Client: The target is an anti-sigma factor antagonist from Planctomycetota, and the binder is a 69-residue minibinder.

Target: MTIATAHCFYVERVRDVTVVCFTVNGLDEDNYEAVSEELLEFVTLVTANGPAQVVVELSPIRRIDELGVAMLHALHDSIAEAGGTTIFCRLSPVVSSAIREAGLLSTFDIRNTRGDAMWSF

Starting design: MKIEEIIEILEKEGKNSPKAKRVAKKLRKRLKENPGNLKVLDIIFWIKVGLGISLYELAERIIEKIRRL

Here is the predicted structure of the unmutated complex.
């Protein structure tokens, strides 16, 4: 099953891990409605058959505001509520700073590379 | 209708919060425009995004009440 309508990111399946790869450069008030719609469709599909193992690559993201962080948090929590796990990787300094300012560094599992994130599963 | 009851919970519990009011208005508009497309998961997700990190305790309280329906 694929996410046929996703325009803000694409999804790869690598073994039992699902990888979200953003195609936009920002997560902010300008696009949060569109990104949230696509993330919600993704969460619905990926959790349909039990706990999901998800890696989120953030390397393209160079702009983020409070709404962008809230989207990442909502994604993380929705997967966790279904018994799954989310690992974020390849964060820019801007994204790292925003997550720190929101108090989420201890909540999010953050790794340097996709490889490091994959080895955690 | 369960979806209507869920939005009413958000409206009641969030009546003193501008962010919660904006989320409720968005959800009411979506319900009016596409009545069959709004699910409980959608509402919970939009509450989490719209209330954000700053109103986490309010969001969790509202979500807990929604889940008891």
């Amino acid at each position: 099953m694929t996410i046929a309508t996703a325009h803000c990111f694409y999804v790869e399946r690598v073994r039992d891990v699902t990888v979200v790869c953003f195609t936009v450069n920002g997560l902010d008030e300008d696009n949060y409605e569109a990104v949230s719609e696509e993330l919600l469709e993704f969460v619905t599909l990926v959790t349909a058959n039990g706990p999901a193992q998800v890696v989120v690559e953030l390397s393209p993201i160079r702009r983020i505001d409070e709404l962008g962080v809230a989207m990442l948090h909502a994604l993380h929590d929705s997967i966790a509520e279904a018994g799954g796990t989310t690992i974020f990787c390849r964060l820019s300094p801007v994204v790292s700073s925003a997550i720190r300012e929101a108090g989420l560094l201890s909540t999010f599992d953050i790794r340097n590379t996709r490889g490091d994130a994959m080895w955690s599963f | 209708m369960k979806i209507e009851e869920i939005i009413e919970i958000l409206e009641k519990e969030g009546k003193n919060s501008p962010k919660a009011k904006r989320v409720a208005k968005k959800l009411r508009k979506r319900l009016k425009e596409n009545p069959g497309n709004l699910k409980v998961l959608d509402i919970i997700f939009w509450i989490k995004v719209g209330l954000g990190i700053s109103l986490y305790e309010l969001a969790e309280r509202i979500i807990e009440k929604i889940r008891r329906l």

What does the site look like?

Consultant: It is mostly helical. The target's Y32, L40, V69, M71 and A74 offer nonpolar surface, alongside the acidic E33, E37, E66, D77 and E81. None of these binders has been made or tested, so all structures and outcomes are predictions.

Client: Trial 1 edits the binder with F45->Y and R67->K. What happens?

Consultant: The result is a poorer predicted binder, so the start remains the working design. In helix 3, Y45 keeps phenylalanine's contacts with target S36, L40 and A74 but loses L39. In helix 4, K67 preserves the salt bridge to target E81. Burying a hydroxyl may be costly, though neither edit is isolated.

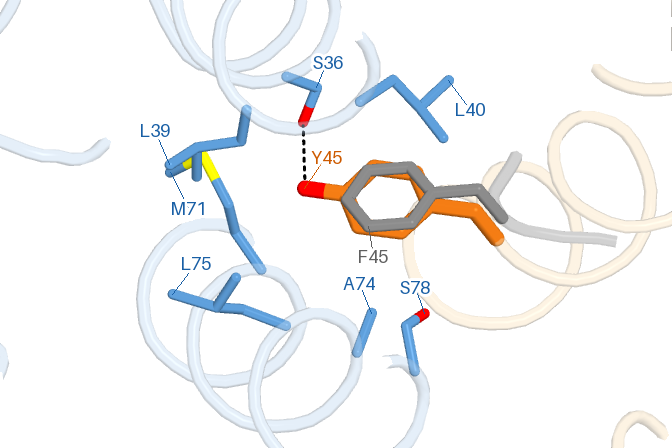
Binder edit F45->Y, with the old side chain gray, the new one orange, and target residues including S36, L39, L40 and A74 blue. Dashes in these pictures mark polar contacts in a single prediction; the discussion ignores those that don't recur across predictions.

Client: What about M1->S and K19->R in trial 2?

Consultant: They give a better predicted binder, which becomes the working design. Position 1 has no lasting target contact either way. In helix 2, R19 keeps lysine's salt bridge to target E66, and the binder's I53 gains a backbone hydrogen bond to that same glutamate. Arginine's broader charged group may help position E66, but the gain belongs to the pair.

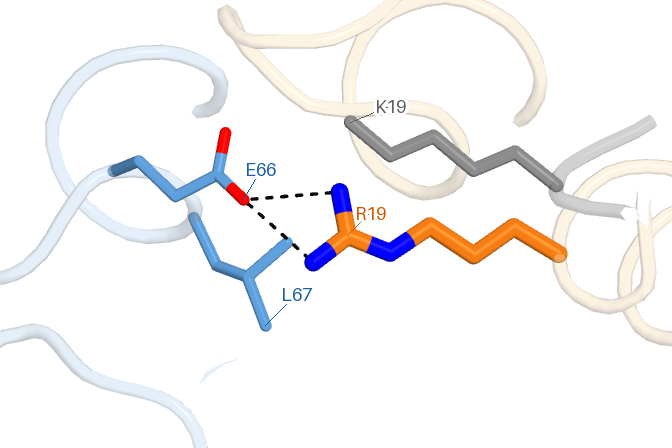
K19->R beside target E66 and L67.

Client: Trial 3 brings R30->K and K39->T.

Consultant: This is a better predicted binder, and both edits carry forward. Lysine at 30, in helix 2, pairs with target E37 as arginine does, while loop position 39 makes no stable contact before or after. The contacts don't explain the improvement.

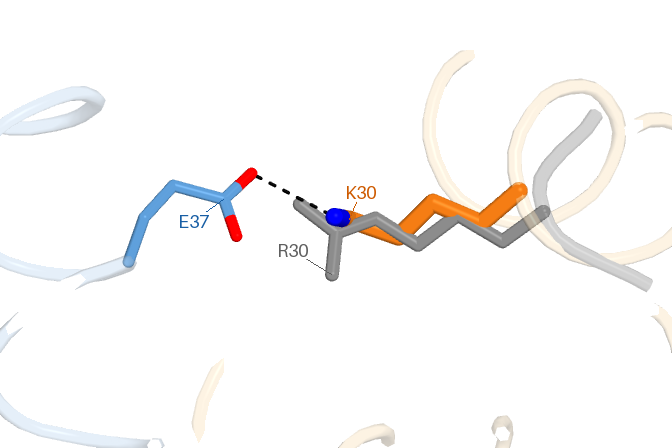
R30->K beside target E37.

Client: How do K30->E and V49->Y fare in trial 4?

Consultant: They make a far poorer predicted binder, with no reliable placement on the target. In the working design, K30 pairs with target E37, and V49 in helix 3 rests against target Y32 and M71. Glutamate could repel E37 and tyrosine could be too bulky, so either might be responsible.

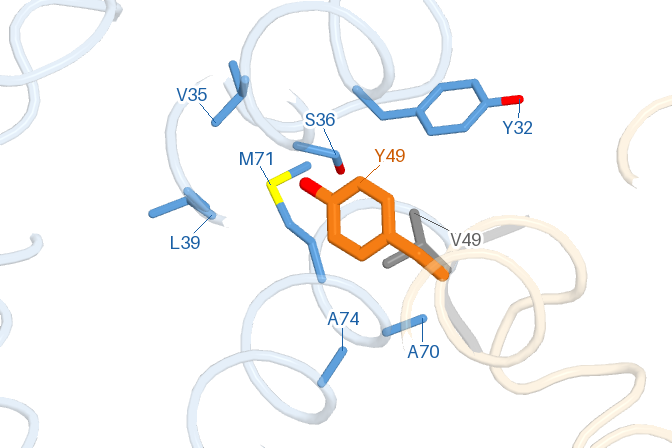
V49->Y overlaid on the earlier design's pose, near target Y32, S36 and M71.

Client: And D42->V with V49->K in trial 5?

Consultant: That variant is a much poorer predicted binder, and its position on the target is uncertain. The original D42, in helix 3, lies against target L40. Lysine at 49 would bring a long, charged chain into valine's nonpolar spot, a plausible cost that cannot be separated from the edit at 42.

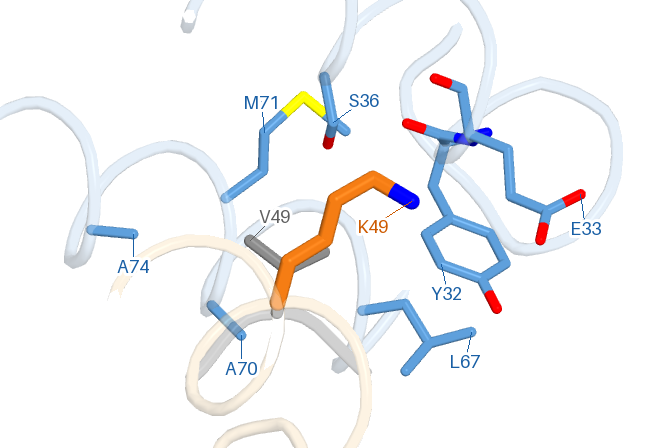
V49->K overlaid on the earlier design's pose, near target Y32, E33 and M71.

Client: Trial 6 pairs R19->Y with S54->G.

Consultant: It is a poorer predicted binder. The working design holds target E66 through R19's salt bridge and hydrogen bonds from loop residue S54, and neither replacement keeps a steady contact. The binder's I53 also loses its bond to E66 and its packing against target A70. New contacts from binder F45 to target L39 and binder K48 to target D77 apparently don't compensate.

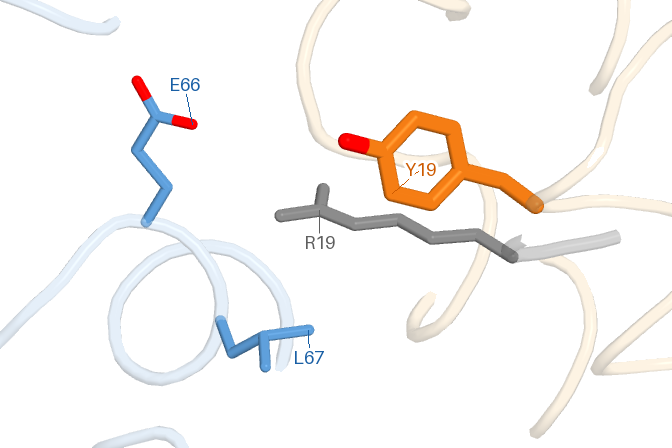
R19->Y beside target E66 and L67.

Client: What comes of K30->H and R67->N in trial 7?

Consultant: A poorer predicted binder results. The salt bridges to target E37 and E81 disappear, as does one between binder K26 and target E33. These shorter, largely neutral side chains probably lack the reach and charge that the glutamates favor.

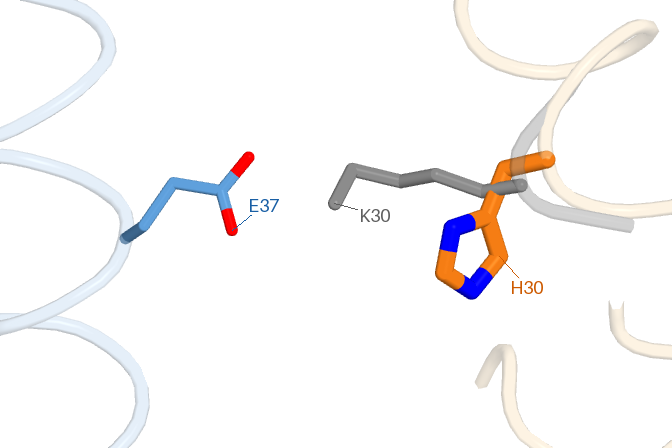
K30->H beside target E37.

Client: Trial 8 makes W46->Y and K48->R, both in helix 3.

Consultant: This one is a far poorer predicted binder. W46 spreads over target E33, S36, E37 and L40, whereas tyrosine covers only E37 and L40, with a hydrogen bond to E37. R48 keeps lysine's contacts with target A74 and D77 and adds a salt bridge to E81. Binder F45 and V49 gain some packing, but K26 loses its bridge to target E33. Losing tryptophan's broad ring may outweigh the additions, though arginine could also contribute to the drop.

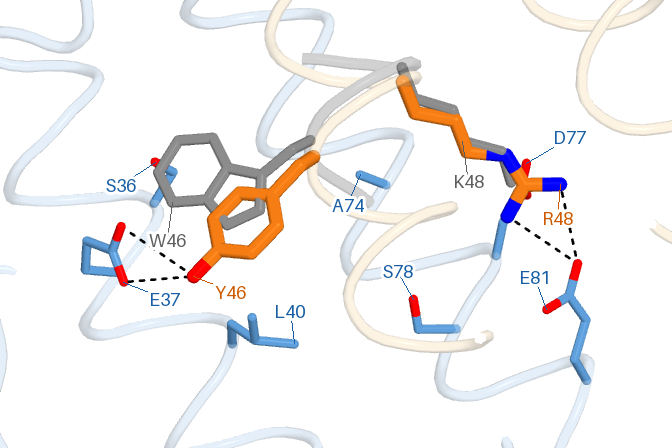
W46->Y and K48->R with target S36, E37, L40, A74, D77 and E81.

Client: What do F45->L and L51->I do in trial 9?

Consultant: They yield a much poorer predicted binder, without a trustworthy bound arrangement. Leucine may fail to fill the ring's space between target S36, L40 and A74. Binder L51 has no regular target contact, but a beta-branched isoleucine there could disturb helix 3.

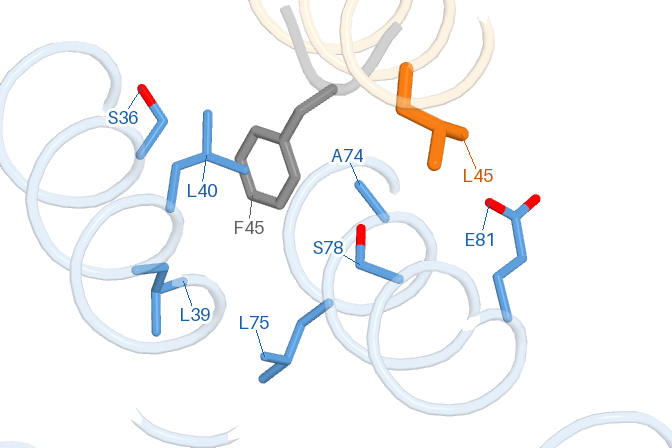
F45->L among target S36, L39, L40 and A74.

Client: Trial 10 combines K30->R and L51->R.

Consultant: The variant is a far poorer predicted binder and cannot be placed with confidence. R30 pairs with target E37 in the starting design, so suspicion falls mainly on L51->R. A charge in place of that leucine may upset the binder's own packing.

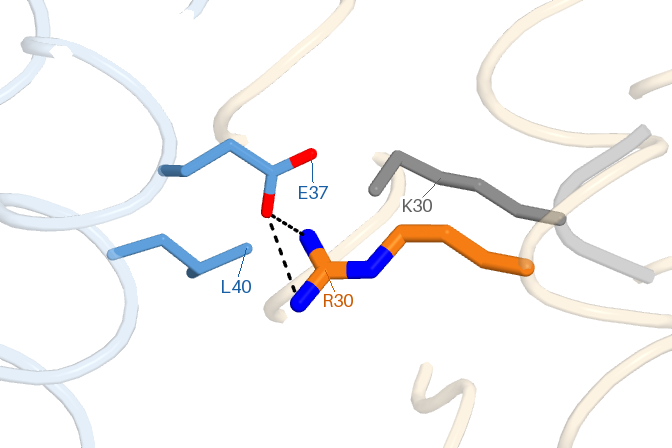
K30->R near target E37 and L40.

Client: How about K26->Q and R67->K in trial 11?

Consultant: Predicted binding is about the same, and the working design stays. K26, in helix 2, has salt bridges to target E33 and E37, while glutamine offers a hydrogen bond to E33. K67 still pairs with target E81. Binder R22 gains a bridge to target E29, which may offset the loss, and binder I53 rearranges its bond to E66 and leaves target A70.

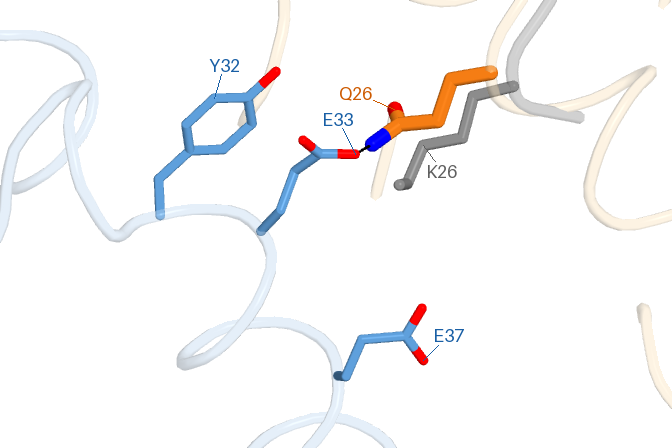
K26->Q near target Y32, E33 and E37.

Client: Trial 12 has I53->M and R61->K.

Consultant: Together they make a better predicted binder, now the working design. M53 retains the loop's backbone hydrogen bond to target E66 and its packing against V69, A70 and A102, and adds packing against target E66 and L104. Position 61, in helix 4, has no persistent contact with the target in either form. Methionine's longer, flexible chain is the likelier explanation, although it isn't tried alone.

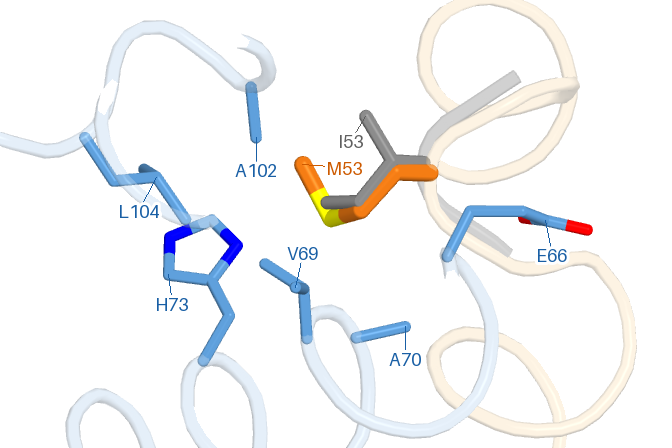
I53->M among target E66, V69, A70, A102 and L104.

Client: What follows from D42->N and V49->L in trial 13?

Consultant: The design is a far poorer predicted binder. No dependable complex shows whether the old contacts with target L40, Y32 and M71 survive. Leucine is nonpolar like valine, so size or shape may matter at 49, but removing the charge at 42 could matter too.

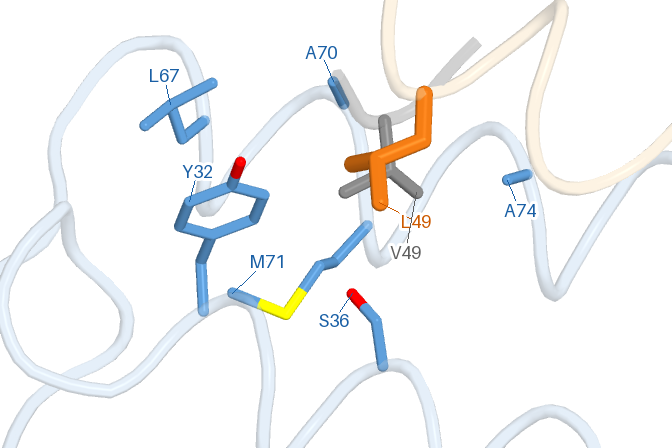
V49->L near target Y32, S36 and M71.

Client: And trial 14, with K48->H and V49->I?

Consultant: It too is a much poorer predicted binder, with an unresolved binding mode. Histidine would probably give up K48's salt bridge to target D77, and isoleucine's extra carbon may crowd target Y32 and M71.

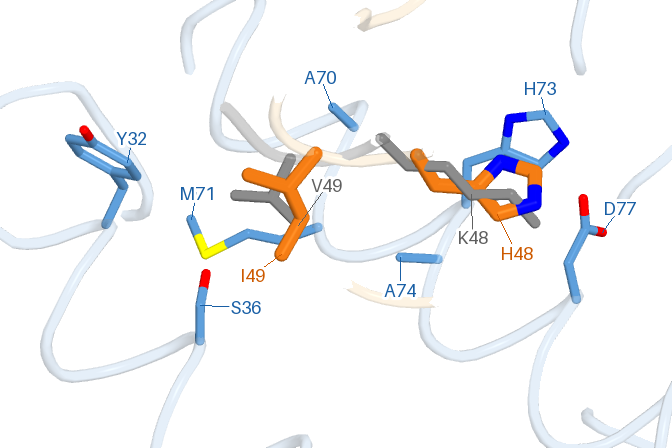
V49->I and K48->H with target Y32, M71, A74 and D77.

Client: Trial 15 introduces F45->D and K48->Q.

Consultant: Those edits leave a far poorer predicted binder whose placement is unclear. Aspartate would put a negative charge where the ring meets target L40 and A74, and neutral glutamine cannot form the salt bridge to target D77. Both plausibly hurt.

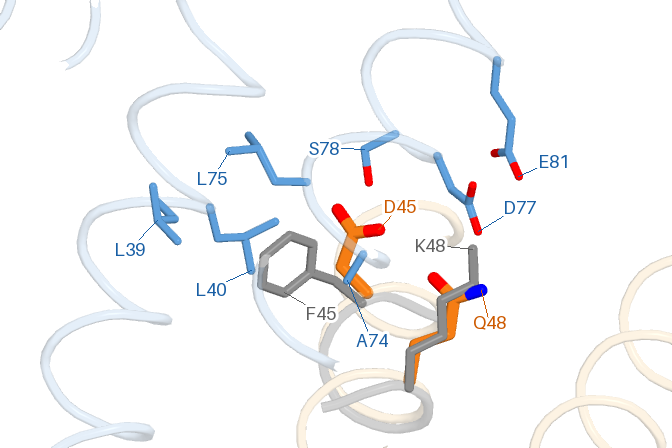
F45->D and K48->Q overlaid on the earlier design's pose, near target L40, A74, D77 and E81.

Client: What about R19->K and F45->L in trial 16?

Consultant: The pair makes a far poorer predicted binder, with no convincing fit to the target. Lysine at 19 reaches target E66 in the starting design, whereas both variants carrying L45 fare badly. That points toward the loss of the ring against target S36, L40 and A74, without proving it.

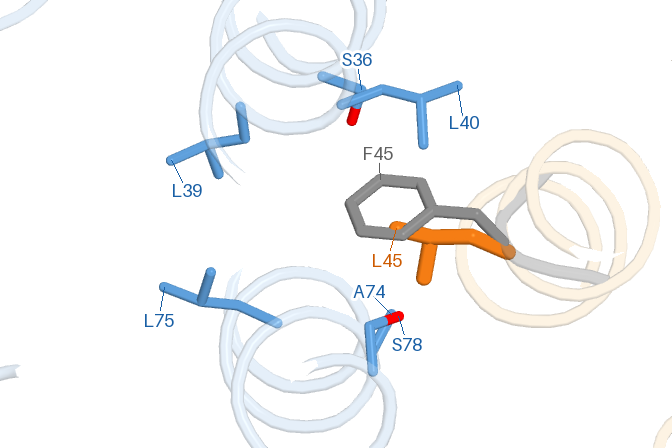
F45->L overlaid on the earlier design's pose, near target S36, L40 and A74.

Client: Which design comes out best overall?

Consultant: The working design from trial 12, a far better predicted binder than the start, with a confidently modelled interface. It carries M1->S, K19->R, R30->K, K39->T, I53->M and R61->K.

Final design: SKIEEIIEILEKEGKNSPRAKRVAKKLRKKLKENPGNLTVLDIIFWIKVGLGMSLYELAEKIIEKIRRL

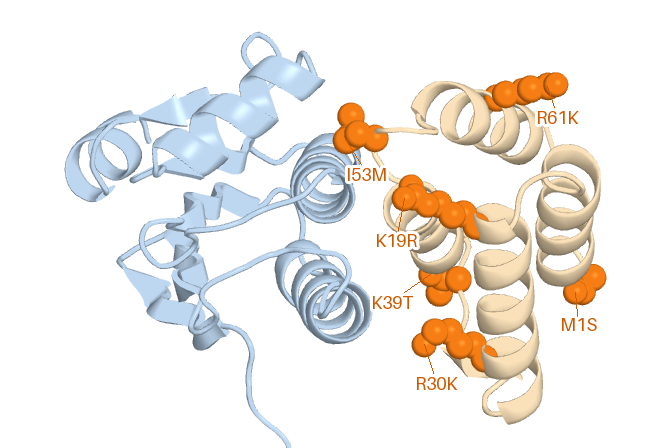
The whole final complex, with the target pale blue, the binder pale orange, and side chains that differ from the start as orange spheres.

Client: So what does this target want from a binder?

Consultant: The predictions favor a closely fitted nonpolar center on helix 3: phenylalanine at 45 against target L40 and A74, tryptophan at 46 across the target helix from E33 to L40, and a small valine at 49 against target Y32 and M71. In the following loop, they favor methionine at 53 reaching target A102 and L104, and serine at 54 hydrogen bonding to target E66.

Around that center, they favor long, positive side chains facing the target's acids: binder R19 to E66, K26 and K30 to the E33 and E37 patch, K48 to D77, and R67 to E81. Glutamine at 26 with lysine at 67 is tolerated.

They argue against smaller or more polar residues at 45 and 46, larger ones at 49, replacing L51, and stripping away the partners of target E66, E37 and E81. Because every trial changes two residues, each of these single-position preferences is an inference.